# Nanobody variants against RaiA

The target was the bacterial ribosome-associated translation inhibitor RaiA.

Target sequence: MRLTTLKATNMELTDAIRAYVDEKIEQLRRICGDFDPADDLKMEVGKSTQHHAKGPYYHAEMHLVLPGKELRAVHEGEDLYEAIDNVKDQLRRQIKEYKDRLKDKSQRASRPGKE

Starting nanobody and first reference, numbered sequentially along the chain: AVQLQASGGGFVQPGGSLRLSCAASGFTFSDYSMGWFRQAPGKEREFVSMISEDLGTTYYADSVKGRFTISRDNSKNTVYLQMNSLRAEDTATYYCAAHNLSGNPYGPSEYWGQGTQVTVSS

Backbone model:
Amino acid sequence: MRLTTLKATNMELTDAIRAYVDEKIEQLRRICGDFDPADDLKMEVGKSTQHHAKGPYYHAEMHLVLPGKELRAVHEGEDLYEAIDNVKDQLRRQIKEYKDRLKDKSQRASRPGKE
Amino acid sequence: AVQLQASGGGFVQPGGSLRLSCAASGFTFSDYSMGWFRQAPGKEREFVSMISEDLGTTYYADSVKGRFTISRDNSKNTVYLQMNSLRAEDTATYYCAAHNLSGNPYGPSEYWGQGTQVTVSS
């Protein structure tokens, strides 16, 4: 799994943000290590003006294409790093579910009529 | 002028502890998220930990979670990293950084310190 796009909208993409995103992507890579069928992870971060009363409001989005499945996670919040964590955790959960379904299929296929 | 002065590094055996400090001046400390990053020779700089400016929310790399604790003292303009159960792979130059997400049209959104060396070896 490889981050092919990191886009920032209405905000600066700083070295600290890049390093934080890279850490979260590495966490996802550990989950996908047994399944490396898709290298295309796309990410966007950005500011929104919809919540003017509290100053800047942030969003984050991840999109991952796997064999037979497209995964998406989106989150908005007052803290960009929290939003990044949230979308990473959403995607992590979806990847785990995807892997669990693959294991279930493999187990059924390799267990030929035990009873 | 902006300064981020990191200190507290040194030589320690595996399983040991160190406490890093980063004293800041030249900017409004309470407006900035503070973080620790590290770089081993021949490697890219990587995220270690961060503490937000608003609520003091903490973030950790998986490799240090449960062993390292970040904290900040806005009255002293200082961020700390307590490092416990140190391992050889924690050997690196540790940098502190200050980061403001609001976007400054007249200057950079972040500042970096010069770093402090941490060496973990038996």

All structures and binding changes here were predicted by a computational model, and none was measured.

## Y59N and L101W

Binder Tyr59, in CDR2, lay against target Tyr20, Tyr81, Glu82 and Asp85, hydrogen-bonding to Asp79 and the Glu82 backbone. Binder Leu101, in CDR3, touched target Leu80 and Tyr81. Given Y59N and L101W, the model expected diminished binding.

The variant could not be placed reliably. Losing the ring at 59 or crowding the site at 101 could each have been responsible.

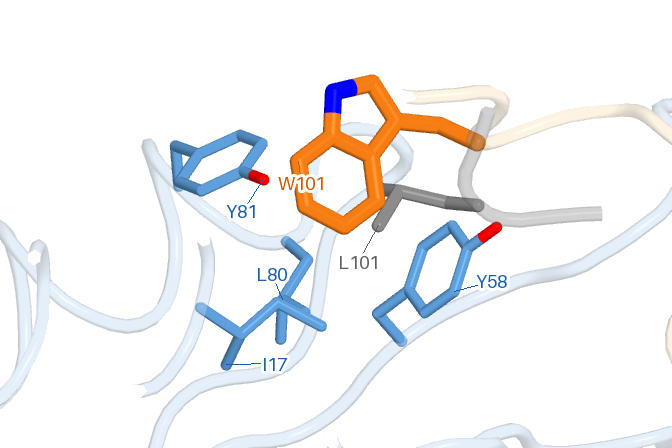
L101W overlaid on the reference pose near target Leu80 and Tyr81, with the old side chain gray, the new one orange and target residues blue. Here and below, any dashes link polar atoms that lie close in one sampled model; some don't hold up in repeat predictions, and the text doesn't count them.

## Y59R and E110R

Arginine replaced both binder Tyr59, beside target Tyr20 and Tyr81, and CDR3 Glu110. The glutamate had touched target Thr14 and the similarly charged Asp15, hydrogen-bonding to the Asp15 and Ala16 backbone. The change seemed to hurt predicted binding.

No dependable pose emerged. Both edits put positive charge near target acids, but this apparently could not make up for the original packing or hydrogen bonds.

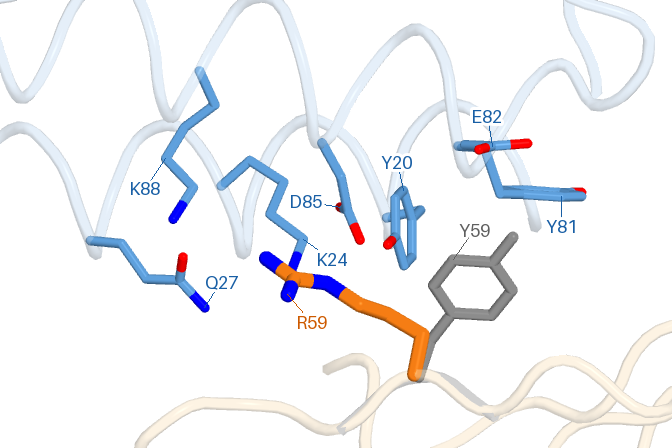
Y59R overlaid on the reference pose near target Tyr20, Tyr81, Glu82 and Asp85.

## L101D and E110G

Binder Leu101 had covered target Leu80 and Tyr81, while binder Glu110 held the target backbone at Asp15 and Ala16. The computed call on L101D with E110G: worse.

The binding geometry was uncertain. Aspartate probably suited the hydrophobic patch poorly, and glycine had no side chain to offer the backbone.

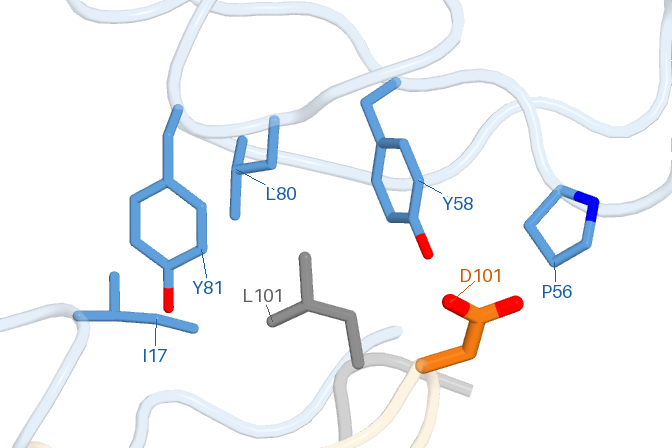
L101D overlaid on the reference pose near target Ile17, Leu80 and Tyr81.

## S52A and L101D

Binder Ser52, in CDR2, only grazed target Asp79, whereas binder Leu101 rested on target Leu80 and Tyr81. Grafting S52A and L101D onto the reference loosened its predicted grip.

The model settled on no clear pose. The cost of burying a charge at 101 was again a plausible cause, although S52A could have contributed.

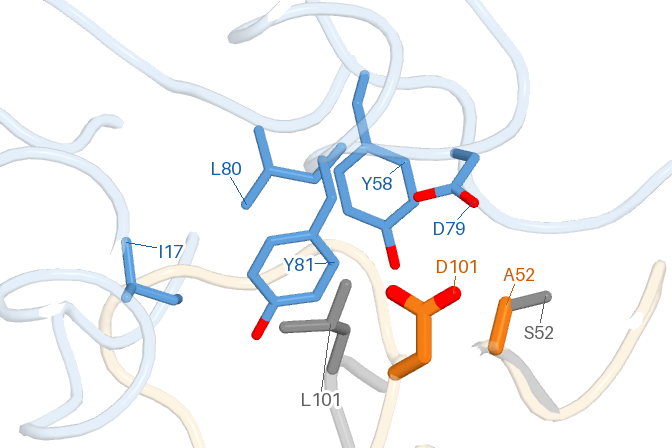
L101D and S52A overlaid on the reference pose near target Asp79, Leu80 and Tyr81.

## Y59R and G103D

Binder Tyr59 sat against target Tyr20 and Tyr81, and binder Gly103, in CDR3, brushed target Lys47. Predicted affinity after Y59R and G103D: reduced.

New contacts could not be assigned. Arginine at 59 had now fared poorly twice, but always with a second edit, so its own effect stayed unresolved.

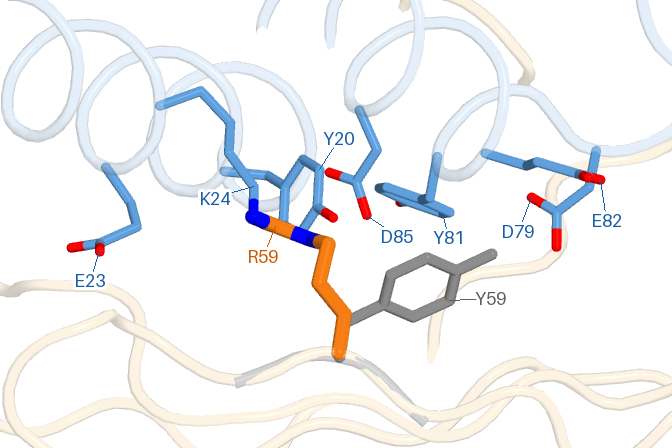
Y59R overlaid on the reference pose near target Tyr20, Asp79, Tyr81 and Glu82.

## Y59I

This edit removed the binder ring that met target Tyr20 and Tyr81, along with its hydrogen-bonding hydroxyl. Given Y59I alone, the model expected weaker binding.

There was no trustworthy pose. Hydrophobicity alone seemed insufficient at a site bordered by target Asp79, Glu82 and Asp85.

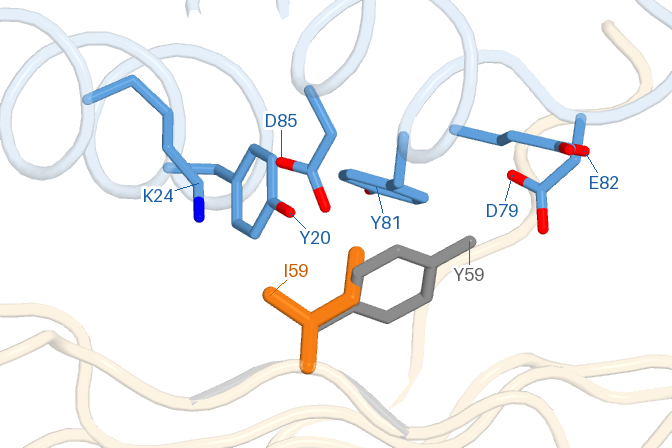
Y59I overlaid on the reference pose near target Tyr20, Asp79, Tyr81 and Asp85.

## L101H

Histidine replaced the binder leucine resting on target Leu80 and Tyr81. The L101H change seemed to hurt modelled binding.

Its placement was uncertain, but a polar ring plausibly matched this patch less well than an aliphatic side chain.

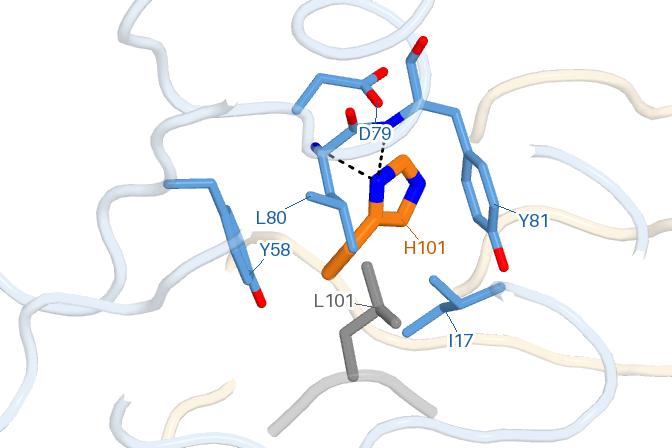
L101H with target Ile17, Tyr58, Leu80 and Tyr81.

## E110T

Binder Glu110 hydrogen-bonded to the target backbone despite the nearby negative charge of target Asp15. The model's call on E110T: worse.

No reliable structure resulted. Threonine removed the like charge but was perhaps too short to keep those bonds.

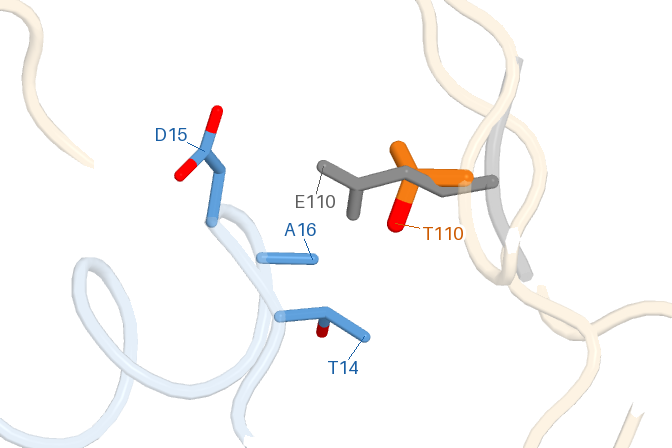
E110T overlaid on the reference pose near target Thr14, Asp15 and Ala16.

## M50A and H99D

Binder Met50, in CDR2, touched target Tyr81. Binder His99, in CDR3, lay against target Thr14, Ala16 and Ile17 and hydrogen-bonded to Thr14 and Tyr81. Adding M50A and H99D to the reference weakened its predicted hold.

The pose was unresolved. Both edits shortened side chains around target Tyr81, and either might have cost packing.

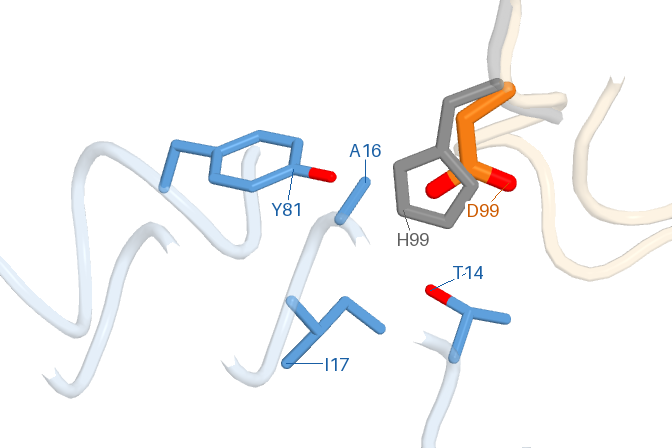
H99D overlaid on the reference pose near target Thr14, Ala16, Ile17 and Tyr81.

## Y106T

Binder Tyr106, in CDR3, had no lasting contact with the target. Predicted affinity after Y106T: improved.

Thr106 made none either, so contacts did not explain the gain, though an effect on loop shape was possible. This variant replaced the starting design as the reference.

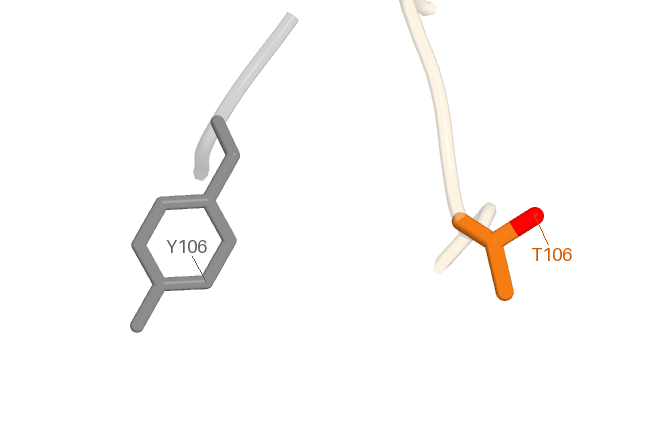
Y106T, with the old binder overlaid on the new pose and no target residue close enough to draw.

## T57K

Binder Thr57, in CDR2, did not consistently touch the target. Given T57K, the model expected essentially unaltered binding.

Lys57 formed a salt bridge with target Glu82, and binder framework Trp112 gained contact with target Asp15. An exposed ion pair may only just repay the cost of displacing water. The reference kept Thr57.

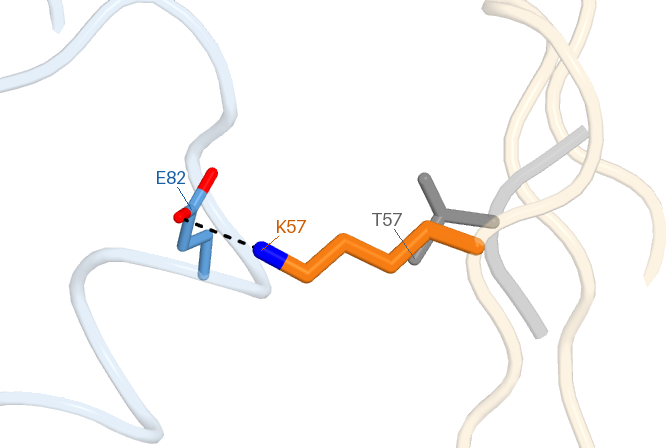
T57K with target Glu82.

## Y59K

In the Y106T reference, binder Tyr59 leaned on target Tyr20 and Tyr81 and hydrogen-bonded to Asp79. The Y59K change seemed to help predicted binding.

Lys59 still touched target Tyr20 and formed salt bridges with Glu82 and Asp85, while binder Trp112 met target Asp15. Lysine probably combined packing along its carbon chain with a well-placed charge, a combination isoleucine and asparagine lacked. Arginine, though also positive, differed in shape and had been tried only alongside other edits, without Y106T. Y59K was carried forward.

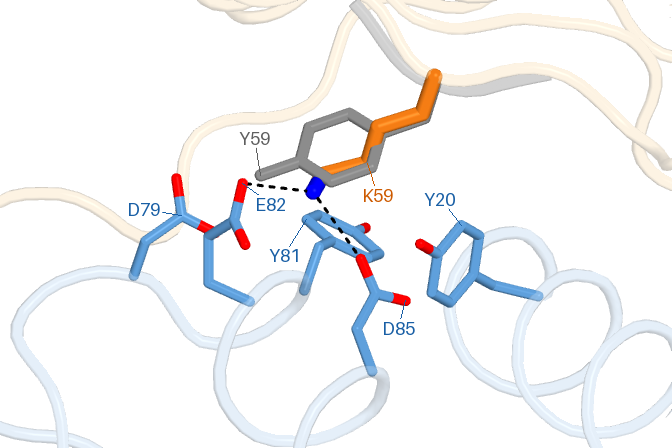
Y59K with target Tyr20, Asp79, Tyr81, Glu82 and Asp85.

## S33I and T57K

Binder Ser33, in CDR1, made no persistent contact, and binder Thr57 now skimmed target Glu82. The computed call on S33I with T57K: better.

Ile33 settled against target Tyr81 and Lys57 paired with target Asp79, although binder Leu101 lost a contact with target Ile17. Added hydrophobic cover, the salt bridge or both could have helped. The earlier neutral result for T57K did not separate them, since it predated Lys59 and involved a different acid. Both edits joined the reference.

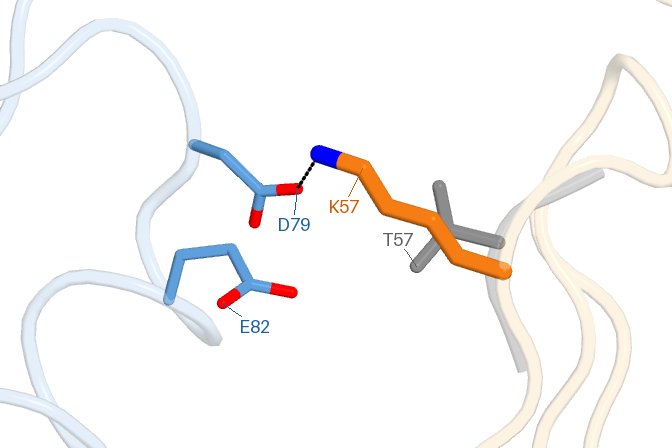
T57K with target Asp79 and Glu82.

## M50A

Binder Met50 now contacted both target Tyr20 and Tyr81. Grafting M50A onto the reference greatly loosened its predicted grip.

Ala50 had no stable contact, and the pose shifted. Binder Lys57 lost its bridge to target Asp79, and binder His99 lost its packing and hydrogen bond with target Tyr81. Methionine likely filled space against the two rings and steadied neighboring contacts.

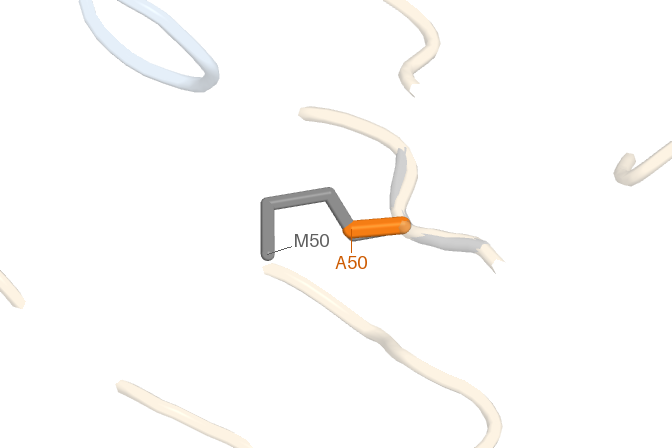
M50A, with the old binder overlaid on the new pose and no target residue within drawing range.

## M50A and S109K

Binder Met50 lay against target Tyr20 and Tyr81, and binder Ser109, in CDR3, hydrogen-bonded to target Glu12. Predicted affinity after M50A and S109K: sharply reduced.

Ala50 reached only Tyr81, and Lys109 scarcely met Glu12 despite their opposite charges. M50A alone had produced a large loss, so the effect of S109K remained unclear.

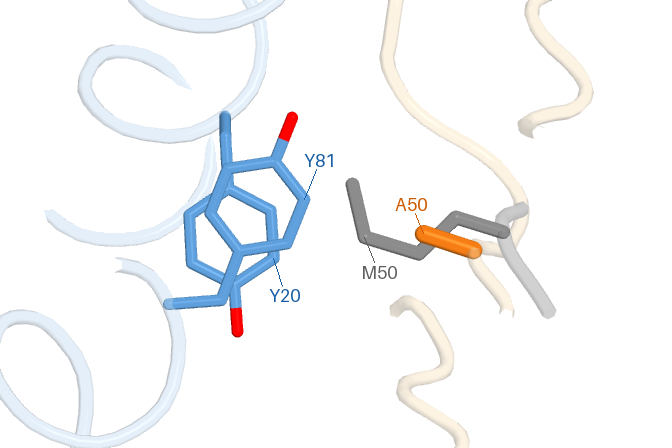
M50A with target Tyr20 and Tyr81.

## I33P

Binder Ile33 rested on target Tyr81. Given I33P, the model expected diminished binding.

Pro33 did not maintain that contact, and the bridge from binder Lys57 to target Asp79 disappeared. This suggested that isoleucine's packing mattered, although proline might also have distorted the CDR1 backbone.

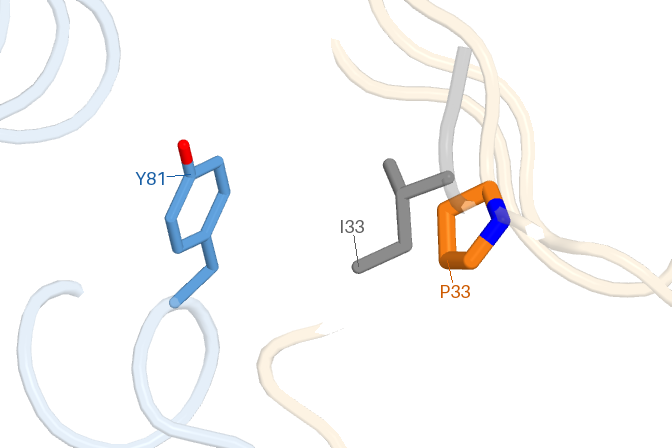
I33P with target Tyr81.

## H99R and L101N

Binder His99 touched target Ala16 and Tyr81, hydrogen-bonding to the latter. Binder Leu101 covered target Leu80 and Tyr81, and its backbone hydrogen-bonded to target Tyr58. Together, H99R and L101N seemed to hurt predicted binding badly.

The model found no convincing pose. Arginine may have been too long for its site, or asparagine too polar for the leucine's patch.

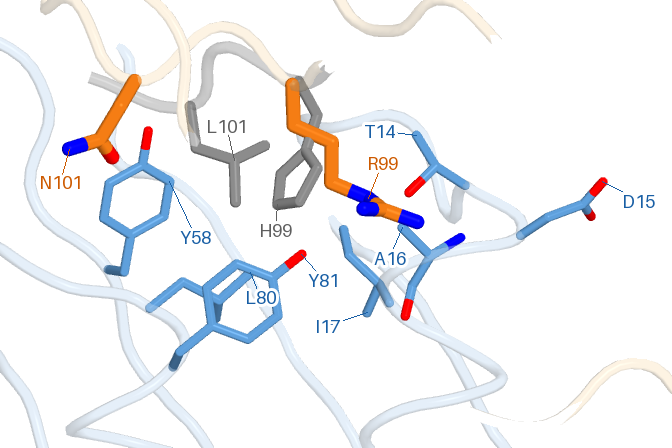
H99R and L101N overlaid on the reference pose near target Ala16, Tyr58, Leu80 and Tyr81.

## M50A and K59Y

Binder Met50 and Lys59 both touched target Tyr20 and Tyr81, and the lysine also bridged to target Glu82 and Asp85. The model's call on M50A with K59Y: worse.

Tyr59 contacted both rings and hydrogen-bonded to target Asp79, but the salt bridges were gone. Ala50 touched only target Tyr81, with which binder Leu101 lost contact. The drop was smaller than for M50A alone, perhaps because tyrosine's bulk partly made up for the missing methionine. Neither edit was kept.

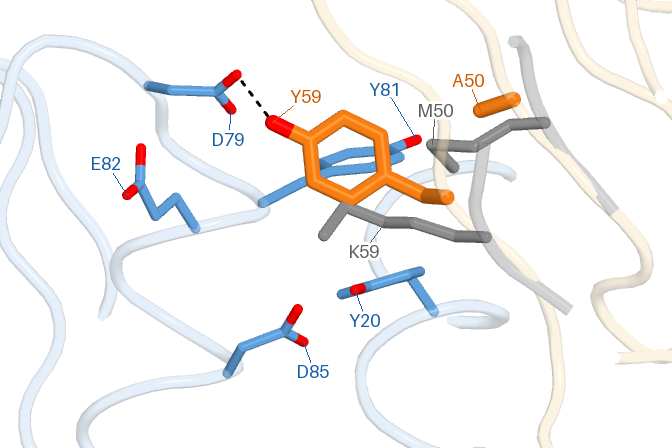
K59Y and M50A with target Tyr20, Asp79, Tyr81, Glu82 and Asp85.

## The resulting design

The best design carried S33I, T57K, Y59K and Y106T. Its predicted binding was far better than that of the start, and its interface was modelled with moderate confidence.

Final sequence: AVQLQASGGGFVQPGGSLRLSCAASGFTFSDYIMGWFRQAPGKEREFVSMISEDLGKTKYADSVKGRFTISRDNSKNTVYLQMNSLRAEDTATYYCAAHNLSGNPTGPSEYWGQGTQVTVSS

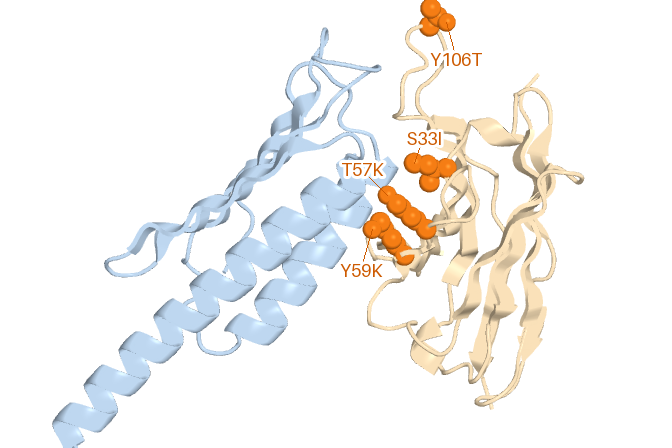
The whole final complex, with the target pale blue, the binder pale orange and the side chains that differ from the start as orange spheres.

## What the predictions favored

The predictions favored close packing around target Tyr81 and its neighbors Tyr20 and Leu80. The binder supplied this with a long hydrophobic Met50, aliphatic Ile33 and Leu101, and a hydrogen-bonding His99. The adjoining target acids suited lysine, most clearly binder Lys59 facing Glu82 and Asp85. Binder Lys57 paired with target Asp79, but its separate benefit was unproven.

Elsewhere on the binder, glutamate was preferred at 110, where it reached the target backbone, and threonine outranked tyrosine at 106 without a steady contact. Framework Phe37, Phe47, Ala61, Asp62 and Trp112 met the helical target surface from Asp15 to Arg30 but were never varied.

The clearest things to avoid were alanine at 50, proline at 33, isoleucine at 59, polar residues at 101 and a shortened side chain at 110. Positive charge near a target acid was not enough by itself, and seemed most useful where the side chain also preserved packing.